# Tutorial: substitutions in an antibody Fv against a MaoC-like dehydratase domain

Target, the N-terminal part of a MaoC-like dehydratase domain-containing protein from Azospirillum: MHLFDTLREGAAFGAQELHLSDALMERWTSLYPDDPPDGRMPAGMIAVASMRAYSSLVVPRPPGNIHGSQRYEMLRRPVVGERLTTRIACAGKELKRDRRWVHFDTETVGEDGTPCFRGRMTILWAA

Starting antibody Fv, the first parent sequence, with heavy (H:) and light (L:) chains each numbered sequentially: VH: EVQLVESGGGLVQPGGSLRLSCAASGYTFTSYAMNWVRQAPGKGLEWVGMIRPKYNLTRYNQKFKDRFTISVDKSKNTLYLQMNSLRAEDTAVYYCARDGDDPDAGALAYWGQGTLVTVSS VL: DIQMTQSPSSLSASVGDRVTITCRASKTITKYLAWYQQKPGKAPKLLIYSASTLYSGVPSRFSGSGSGTDFTLTISSLQPEDFATYYCQQTYLTLSTFGQGTKVEIK

Here is the predicted structure of the unmutated complex.
Amino acid sequence: MHLFDTLREGAAFGAQELHLSDALMERWTSLYPDDPPDGRMPAGMIAVASMRAYSSLVVPRPPGNIHGSQRYEMLRRPVVGERLTTRIACAGKELKRDRRWVHFDTETVGEDGTPCFRGRMTILWAA
Amino acid sequence: EVQLVESGGGLVQPGGSLRLSCAASGYTFTSYAMNWVRQAPGKGLEWVGMIRPKYNLTRYNQKFKDRFTISVDKSKNTLYLQMNSLRAEDTAVYYCARDGDDPDAGALAYWGQGTLVTVSS
Amino acid sequence: DIQMTQSPSSLSASVGDRVTITCRASKTITKYLAWYQQKPGKAPKLLIYSASTLYSGVPSRFSGSGSGTDFTLTISSLQPEDFATYYCQQTYLTLSTFGQGTKVEIK
């Protein structure tokens, strides 16, 4: 269980792959017709890739966590067909007014190893 | 019936340029990735690159990225390979090939007969 | 990025023999491997994709197996028309690569 008191700045939680397959692009377009691929990763999918890494790698988590904020730095937009790798690590934690804030950094790289985008997510930690 | 026919090969001097063509028929041209694969005499297969015509999206073997350009003319259902700054080691049979019906598999189900490029003084 | 190594480089066999060719990837490619047959002066022909799926029209004596980094093409009973060079290809990355080939010769 990843509790606030046991989370450490710099702790790594591994990596997750995402294949920008034709099947995924068709499913995305069906769900979000205003965000179609134009040969590149849909804009909304960038956030989803980062949240998938958090949801699957930072486990187990206490129930009741609340997603506070998320920001991204775009370096290169991935292309359809590419296999991406996202890594996530604890970037820090803060205790403010009895609220537990945890910060995670994500980095997503392309199949050639070059960085595509980086994210910072901030989550209100329940326990 | 899917048919792929390469043309444009021939003799060229080192440093020269040549454009290969691949005429495609028997399928919806924009629905499948198209590839160039080469084979030097007595050697194995070497993937040159690909294009997804739907997105005009190209990907290249890093070995060729500065000298070779892949493009399509959708109105003619034709794939091209522009080769510049040719070297003797570029002497090969050049094949065009189309992906199979499963786009995630990435396998090359249909091939042309090839066109020979000879780079020689 | 991903190197494909076939073995053996060549082999001699008789009609009716069971022939096994291996292909090793330098990194995991899960199941994304294809096998091709090529005869002299001809374009390659797809035999197997996704490691073990037989392409339409390919005789059932051909089979593929493996996942991860180690893959095998098997010809259960070699026929005269099977003397050729065989190539594997990783299709896991967009930047695709072929093995160096395995020549199957008549003994």

Every structure and every binding effect described here is a computed prediction; nothing was measured in a laboratory.

## H:L57F and L:Y92D

This design makes two substitutions in the starting parent sequence, H:L57F in CDR-H2 and L:Y92D in CDR-L3. It underperforms in silico, so the parent sequence stays. In the parent, H:Leu57 rests against target Val79, while L:Tyr92 lies along target Arg83 and gives it a backbone hydrogen bond. The variant's modelled pose is too uncertain to show what replaces these contacts. Charge alone would favor an aspartate near Arg83, so the contacts leave the result unexplained.

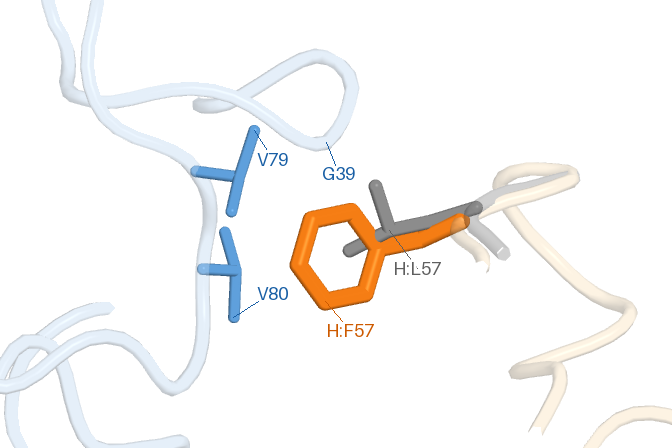
Close-up of H:L57F laid onto the parent's pose, with the old side chain gray, the new one orange and target residues Gly39, Val79 and Val80 blue. In every panel, a dashed line is a polar contact in that particular model; the discussion ignores those that don't recur across predictions.

## L:L93Y and L:T94K

Two neighbors in CDR-L3 change together: L:L93Y and L:T94K. The pair is predicted to be deleterious, and the starting sequence remains the parent. Both original residues sit against target Glu111, and L:Thr94 also forms a backbone hydrogen bond with it. No reliable pose emerges for the new side chains. A lysine might be expected to attract Glu111, so simple charge pairing does not account for the outcome, and the two effects cannot be separated.

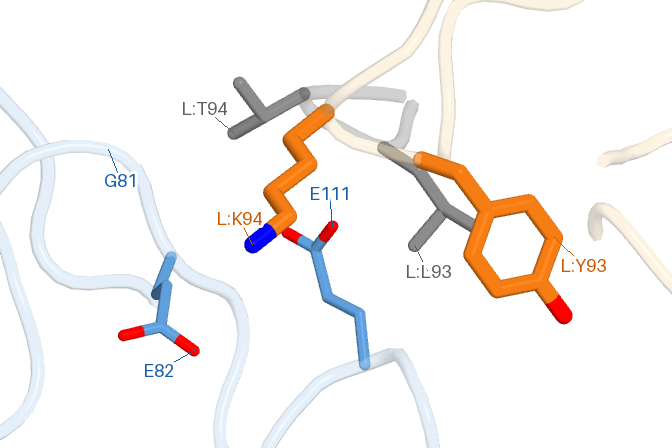
Close-up of L:L93Y and L:T94K near target residues Gly81, Glu82 and Glu111.

## L:L93I

Here a single substitution, L:L93I, swaps one nonpolar CDR-L3 side chain for another of the same size. It is computed to be highly favorable, far ahead of the parent, and becomes the new parent sequence. Isoleucine keeps the contact that leucine had with target Glu111, and nearby L:Tyr92 now also reaches target Glu17. Isoleucine branches closer to the backbone, which may suit this spot, but the contacts alone hardly explain so large a gain.

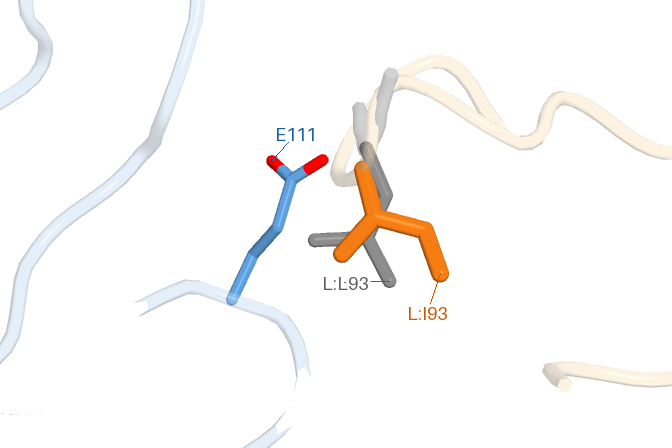
Close-up of L:L93I beside target Glu111.

## H:D104N and L:Y32R

The next design joins H:D104N in CDR-H3 to L:Y32R in CDR-L1. By the model it is much less likely to bind, and the parent carrying L:Ile93 is kept. In that parent, H:Asp104 hydrogen-bonds to target His19 and, through its backbone, to Arg83; L:Tyr32 hydrogen-bonds to Arg83 and lies against it. The new contacts cannot be read with confidence. A likely reason is charge: one substitution removes a negative charge near Arg83, and the other brings a positive one toward it.

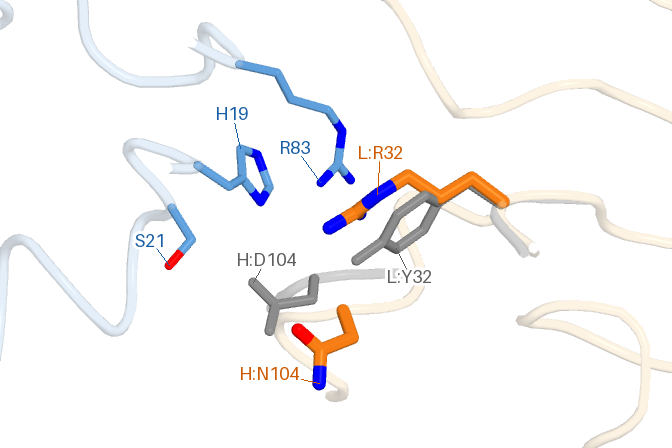
Close-up of L:Y32R and H:D104N laid onto the parent's pose, with target residues His19, Ser21 and Arg83.

## H:D104Q and L:T94K

H:D104Q keeps a polar side chain in CDR-H3 but lengthens it and removes its charge; L:T94K accompanies it in CDR-L3. Together they are expected to reduce affinity greatly, so the parent is unchanged. H:Asp104 had its bonds to target His19 and Arg83, and L:Thr94 had both backbone and side-chain hydrogen bonds to Glu111. The variant's pose is unclear. Losing the negative charge near Arg83 probably hurts, though the lysine may share the blame.

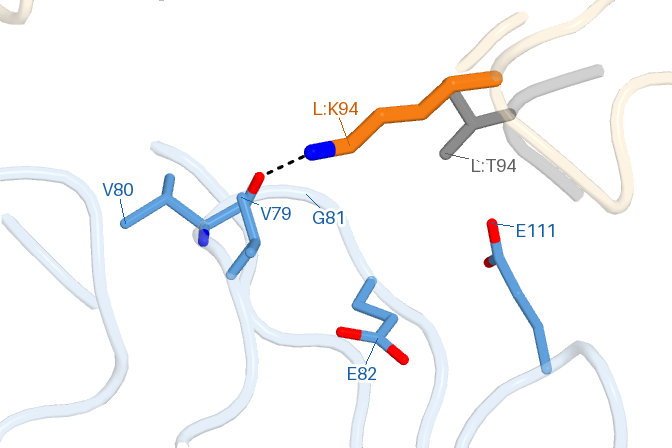
Close-up of L:T94K with target residues Val79, Val80, Gly81, Glu82 and Glu111.

## L:Y32E and L:Y92D

Two light-chain tyrosines, one in CDR-L1 and one in CDR-L3, become acids: L:Y32E and L:Y92D. The design underperforms in silico by a wide margin, and the parent stands. Both tyrosines lie against target Arg83; L:Tyr32 hydrogen-bonds to it, while L:Tyr92 gives it a backbone bond and also contacts Glu17. The variant has no dependable pose. Acids could attract Arg83, but they would also sit near the negative Glu17, which may be part of the problem.

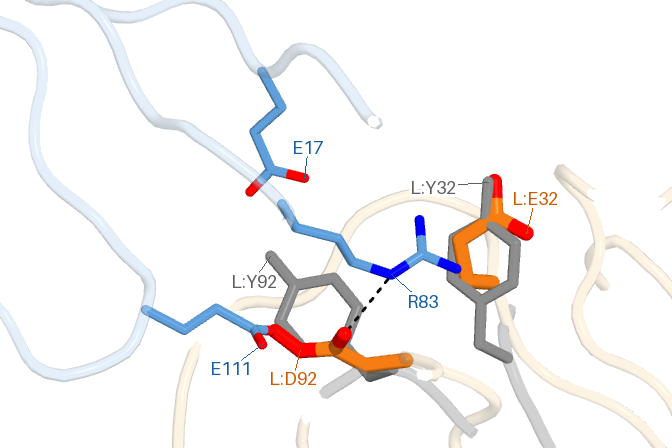
Close-up of L:Y92D and L:Y32E near target residues Glu17, Arg83 and Glu111.

## H:P103D and H:G106N

Both substitutions fall in CDR-H3: H:P103D and H:G106N. The pair is predicted to be beneficial, and it is carried forward with L:Ile93 as the new parent sequence. H:Pro103 only grazed target His19 and Ala23. H:Asp103 lies against Ala23, and its side chain hydrogen-bonds to the backbone of Asp22 and Ala23, despite the like charge of Asp22 nearby. H:Gly106 had no lasting contact, and H:Asn106 makes only slight ones with His19 and Arg83.

Elsewhere, H:Asp104 gains a salt bridge with Arg83 and L:Thr91 a backbone hydrogen bond to it, while H:Leu57 leaves Val79. The new polar bonds plausibly help, but the gain belongs to the pair.

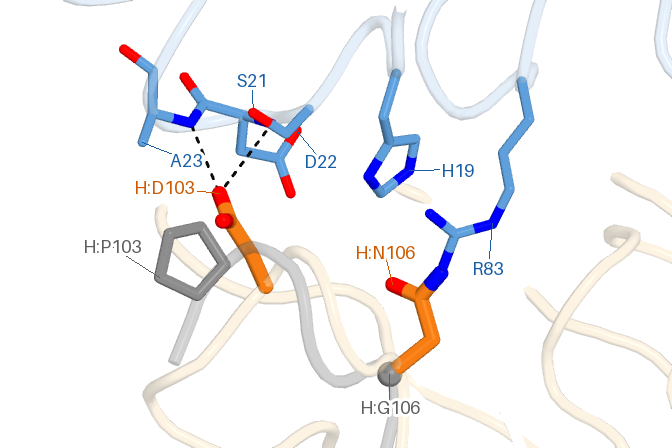
Close-up of H:P103D and H:G106N with target residues His19, Ser21, Asp22, Ala23 and Arg83.

## L:Y32L

L:Y32L, made alone, replaces the CDR-L1 tyrosine with a nonpolar side chain that has no ring or hydroxyl. The model calls it neutral, and the parent keeps its tyrosine. L:Leu32 still rests against target Arg83 but loses the hydrogen bond. The salt bridge from H:Asp104 and the backbone bond from L:Thr91, both to Arg83, also disappear, while H:Asp103 newly meets Ser21. The retained nonpolar contact may be enough here, so the tyrosine's hydroxyl does not look essential.

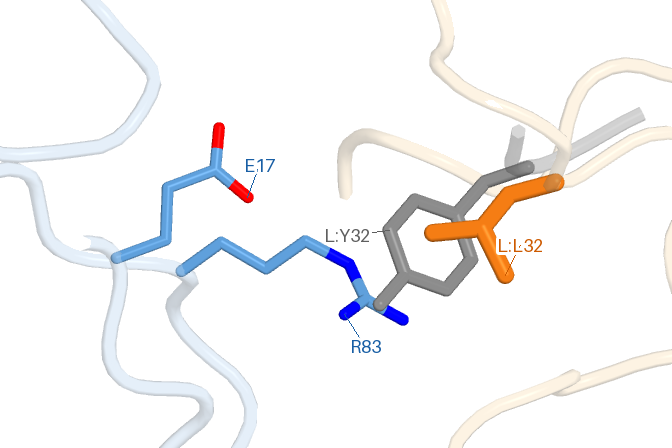
Close-up of L:Y32L beside target residues Glu17 and Arg83.

## H:D103Y and L:Y92L

This design puts a tyrosine into CDR-H3 with H:D103Y and removes one from CDR-L3 with L:Y92L. It is expected to reduce affinity, and the parent is retained. H:Tyr103 has no stable target contact, so the bonds of H:Asp103 to the backbone of Asp22 and Ala23 are gone. L:Leu92 keeps the backbone bond to Arg83 but not the side-chain contacts with Glu17 and Arg83.

H:Asp104 also loses its bonds to His19 and Arg83 apart from the salt bridge, and H:Leu57 leaves Val80. New hydrogen bonds from H:Arg52 to the Val80 backbone and from L:Tyr32 to Glu17 do not make up for this. Losing the polar aspartate is a plausible cause, though not an isolated one.

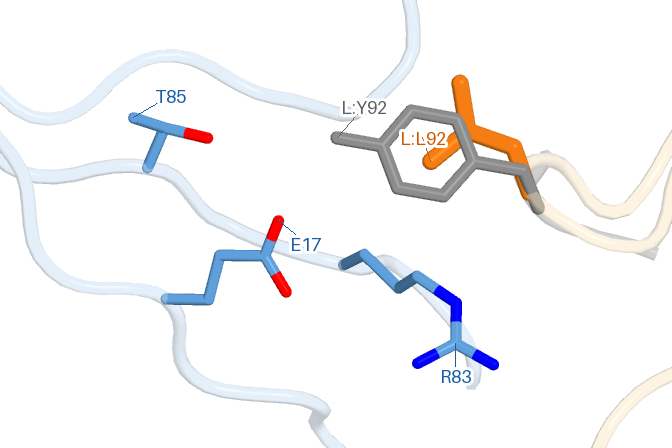
Close-up of L:Y92L with target residues Glu17, Arg83 and Thr85.

## L:Y92N

L:Y92N tests the same CDR-L3 position alone, with a smaller polar side chain. It is predicted to be neutral, and the parent sequence does not change. L:Asn92 gives up the tyrosine's hydrogen bond to target Glu17 and its contact with Arg83, yet keeps the backbone bond to Arg83. That surviving bond may explain why so little is lost.

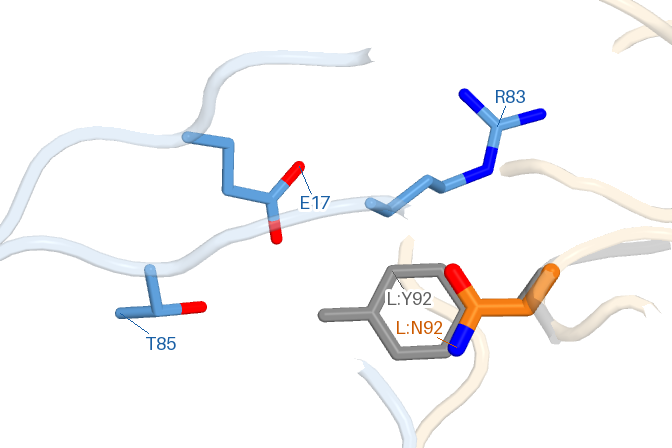
Close-up of L:Y92N with target residues Glu17, Arg83 and Thr85.

## H:Y32H and H:A105S

H:Y32H in CDR-H1 is paired with H:A105S in CDR-H3. The design outperforms its parent in silico, and both substitutions enter the new parent sequence. The direct changes are small: H:His32 lightly meets target Asp22, which H:Tyr32 did not reach, and H:Ser105 grazes Arg83 just as the alanine did. H:Asp99 now sits near the like-charged Asp22, and H:Asp103 loses its bond to the Asp22 backbone. These contacts do not explain the improvement, nor show which substitution matters.

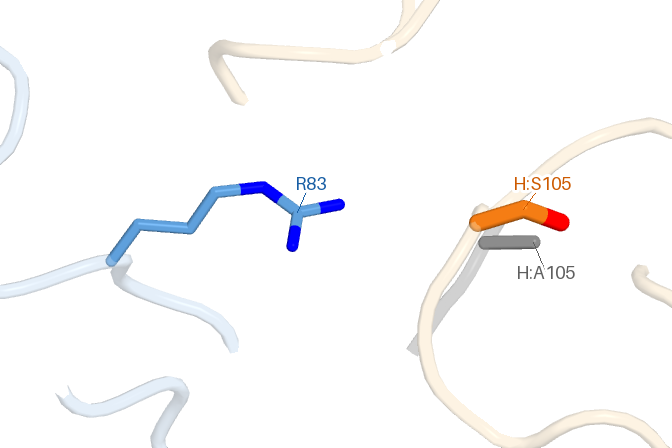
Close-up of H:A105S near target Arg83.

## H:Y55S and L:Y92Q

Two more tyrosines are replaced, by H:Y55S in CDR-H2 and L:Y92Q in CDR-L3. The combination is computed to be strongly unfavorable, so the parent remains. H:Tyr55 spreads over target Pro37, Asp38, Gly39 and Val80; H:Ser55 merely brushes Gly39. L:Gln92 keeps the backbone bond to Arg83 and gains a hydrogen bond to Glu17. H:Ser105 adds a backbone bond to Arg83, while L:Tyr32 loses its own bond there. Serine is probably too small to replace the broad tyrosine contact, though the glutamine may contribute.

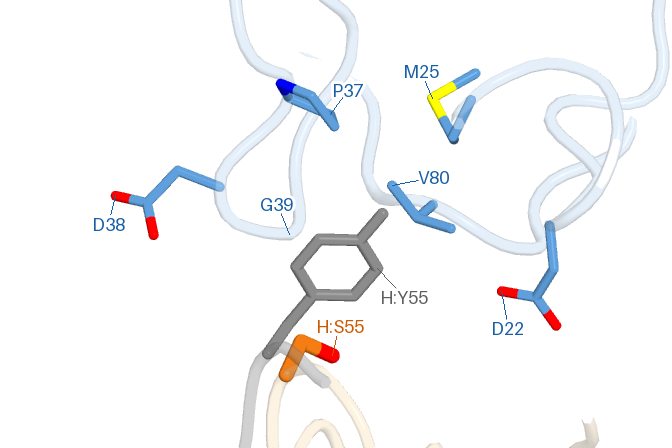
Close-up of H:Y55S with target residues Asp22, Met25, Pro37, Asp38, Gly39 and Val80.

## H:S31D and H:S105N

H:S31D adds a negative charge in CDR-H1, while H:S105N enlarges a polar side chain in CDR-H3. The pair is less likely to bind, by the model, and the parent is kept. H:Ser31 slightly touched target Asp22; H:Asp31 instead comes near the like-charged Glu26. H:Asn105 loses the serine's faint contact with Arg83. L:Tyr92 picks up Glu17, but L:Thr91 drops its backbone bond to Arg83. Repulsion from Glu26 is a reasonable explanation, although the asparagine came along with it.

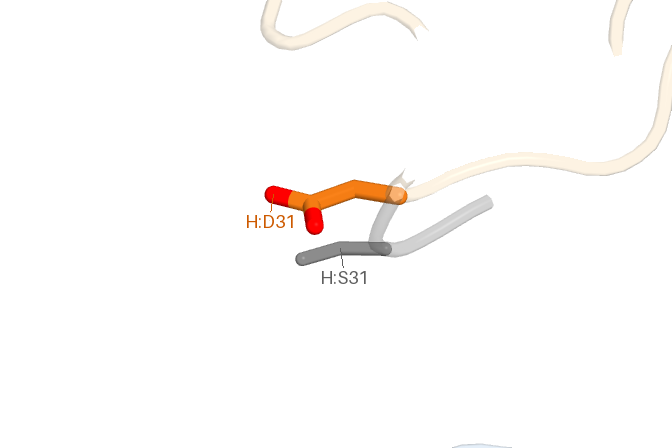
Close-up of H:S31D, where no target residue is close enough to be drawn.

## H:R52S and H:D104Q

Two charged side chains become neutral: H:R52S in CDR-H2 and H:D104Q in CDR-H3. The design is predicted to be deleterious, leaving the parent in place. H:Arg52 formed a salt bridge with target Asp22 and lay against Val80; H:Ser52 retains only a hydrogen bond to Asp22. H:Gln104 holds none of the aspartate's bonds to His19 and Arg83.

H:Asp103 also loses its bonds to Ser21 and the Ala23 backbone. There are compensations: H:Ser31 gains contacts with Ala23 and Glu26, H:Lys54 forms a salt bridge with Glu26, and H:Asp99 no longer crowds Asp22. Lost charge pairing probably outweighs them.

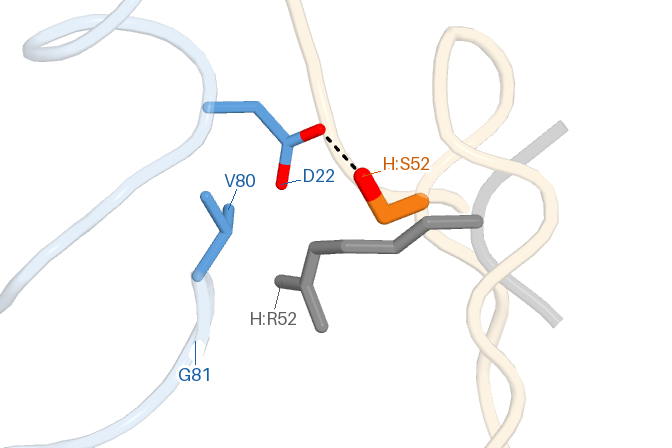
Close-up of H:R52S with target residues Asp22, Val80 and Gly81.

## H:S105D and L:I93L

H:S105D brings an acid into CDR-H3, and L:I93L restores the original CDR-L3 leucine. Affinity is expected to fall, and the parent keeps both of its residues. H:Asp105 finds no stable partner, losing even the serine's light touch on target Arg83. L:Leu93 still lies against Glu111, as the isoleucine did. The contacts do not explain the drop, but it agrees with the earlier preference for isoleucine over leucine.

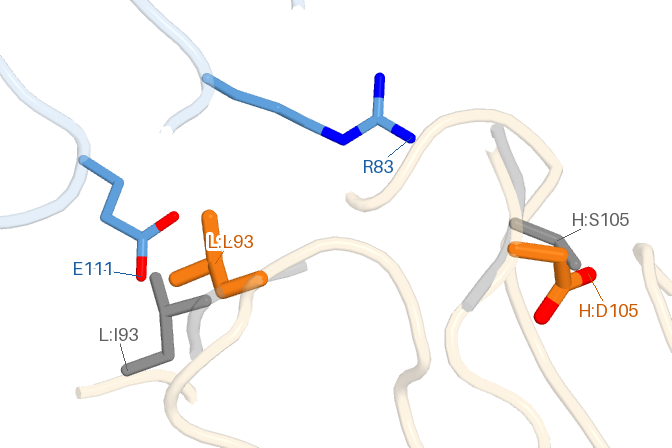
Close-up of L:I93L and H:S105D with target residues Arg83 and Glu111.

## H:L57F and L:I93K

H:L57F returns in CDR-H2, now beside L:I93K in CDR-L3. The model rates the pair unfavorable, and the parent is not replaced. H:Phe57 moves from target Val80 to Val79, while L:Lys93 still contacts Glu111. Opposite charges should attract there, so the contacts offer no clear reason for the loss.

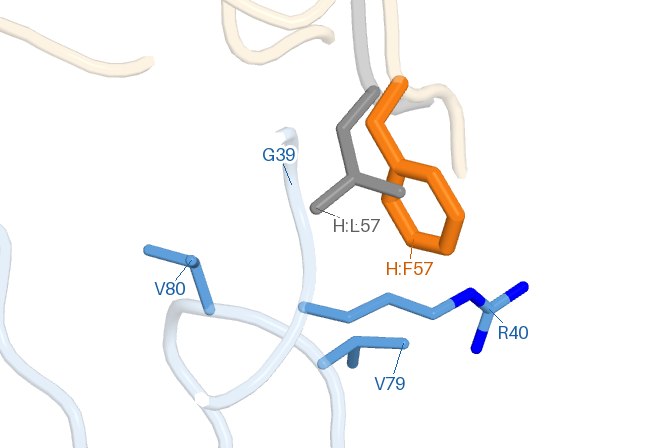
Close-up of H:L57F with target residues Gly39, Arg40, Val79 and Val80.

## The final sequence

The overall best design carries H:Y32H, H:P103D, H:A105S, H:G106N and L:L93I. It is predicted to bind far better than the starting Fv, with moderate confidence in its modelled interface.

Final antibody Fv: VH: EVQLVESGGGLVQPGGSLRLSCAASGYTFTSHAMNWVRQAPGKGLEWVGMIRPKYNLTRYNQKFKDRFTISVDKSKNTLYLQMNSLRAEDTAVYYCARDGDDDDSNALAYWGQGTLVTVSS VL: DIQMTQSPSSLSASVGDRVTITCRASKTITKYLAWYQQKPGKAPKLLIYSASTLYSGVPSRFSGSGSGTDFTLTISSLQPEDFATYYCQQTYITLSTFGQGTKVEIK

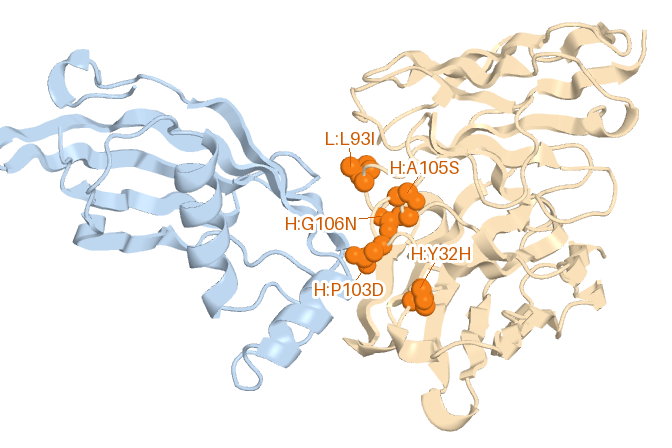
The whole final complex, with the target pale blue, the binder pale orange and the side chains that differ from the start shown as orange spheres.

## What this target wants from a binder

The predictions favor charge pairing at several points. H:Asp104 faces target His19 and Arg83, and every design that neutralized it fared worse, though always alongside another substitution. H:Arg52 pairs with Asp22, and H:Arg59, never varied, with Glu111. An acid at H:103 can also bond to the backbone beside Asp22, and tyrosine there did not hold that contact.

Broad or nonpolar side chains serve other places. A large aromatic at H:55 covers Pro37 to Gly39 and Val80. Leucine at H:57 meets the nearby valines, and phenylalanine did not improve on it in either pairing. At L:93, isoleucine is the clearest preference, since it won when tested alone.

The light-chain tyrosines are more flexible. Leucine is tolerated at L:32 and asparagine at L:92, whereas designs with arginine or glutamate at L:32, or aspartate at L:92, did poorly. L:Thr94 bonds to Glu111, and lysine there accompanied two losses.

The predictions advise against adding acids near Glu26, shrinking H:Tyr55, or assuming that an opposite charge always helps: lysines near Glu111 did not. Where substitutions came in pairs, these lessons remain provisional.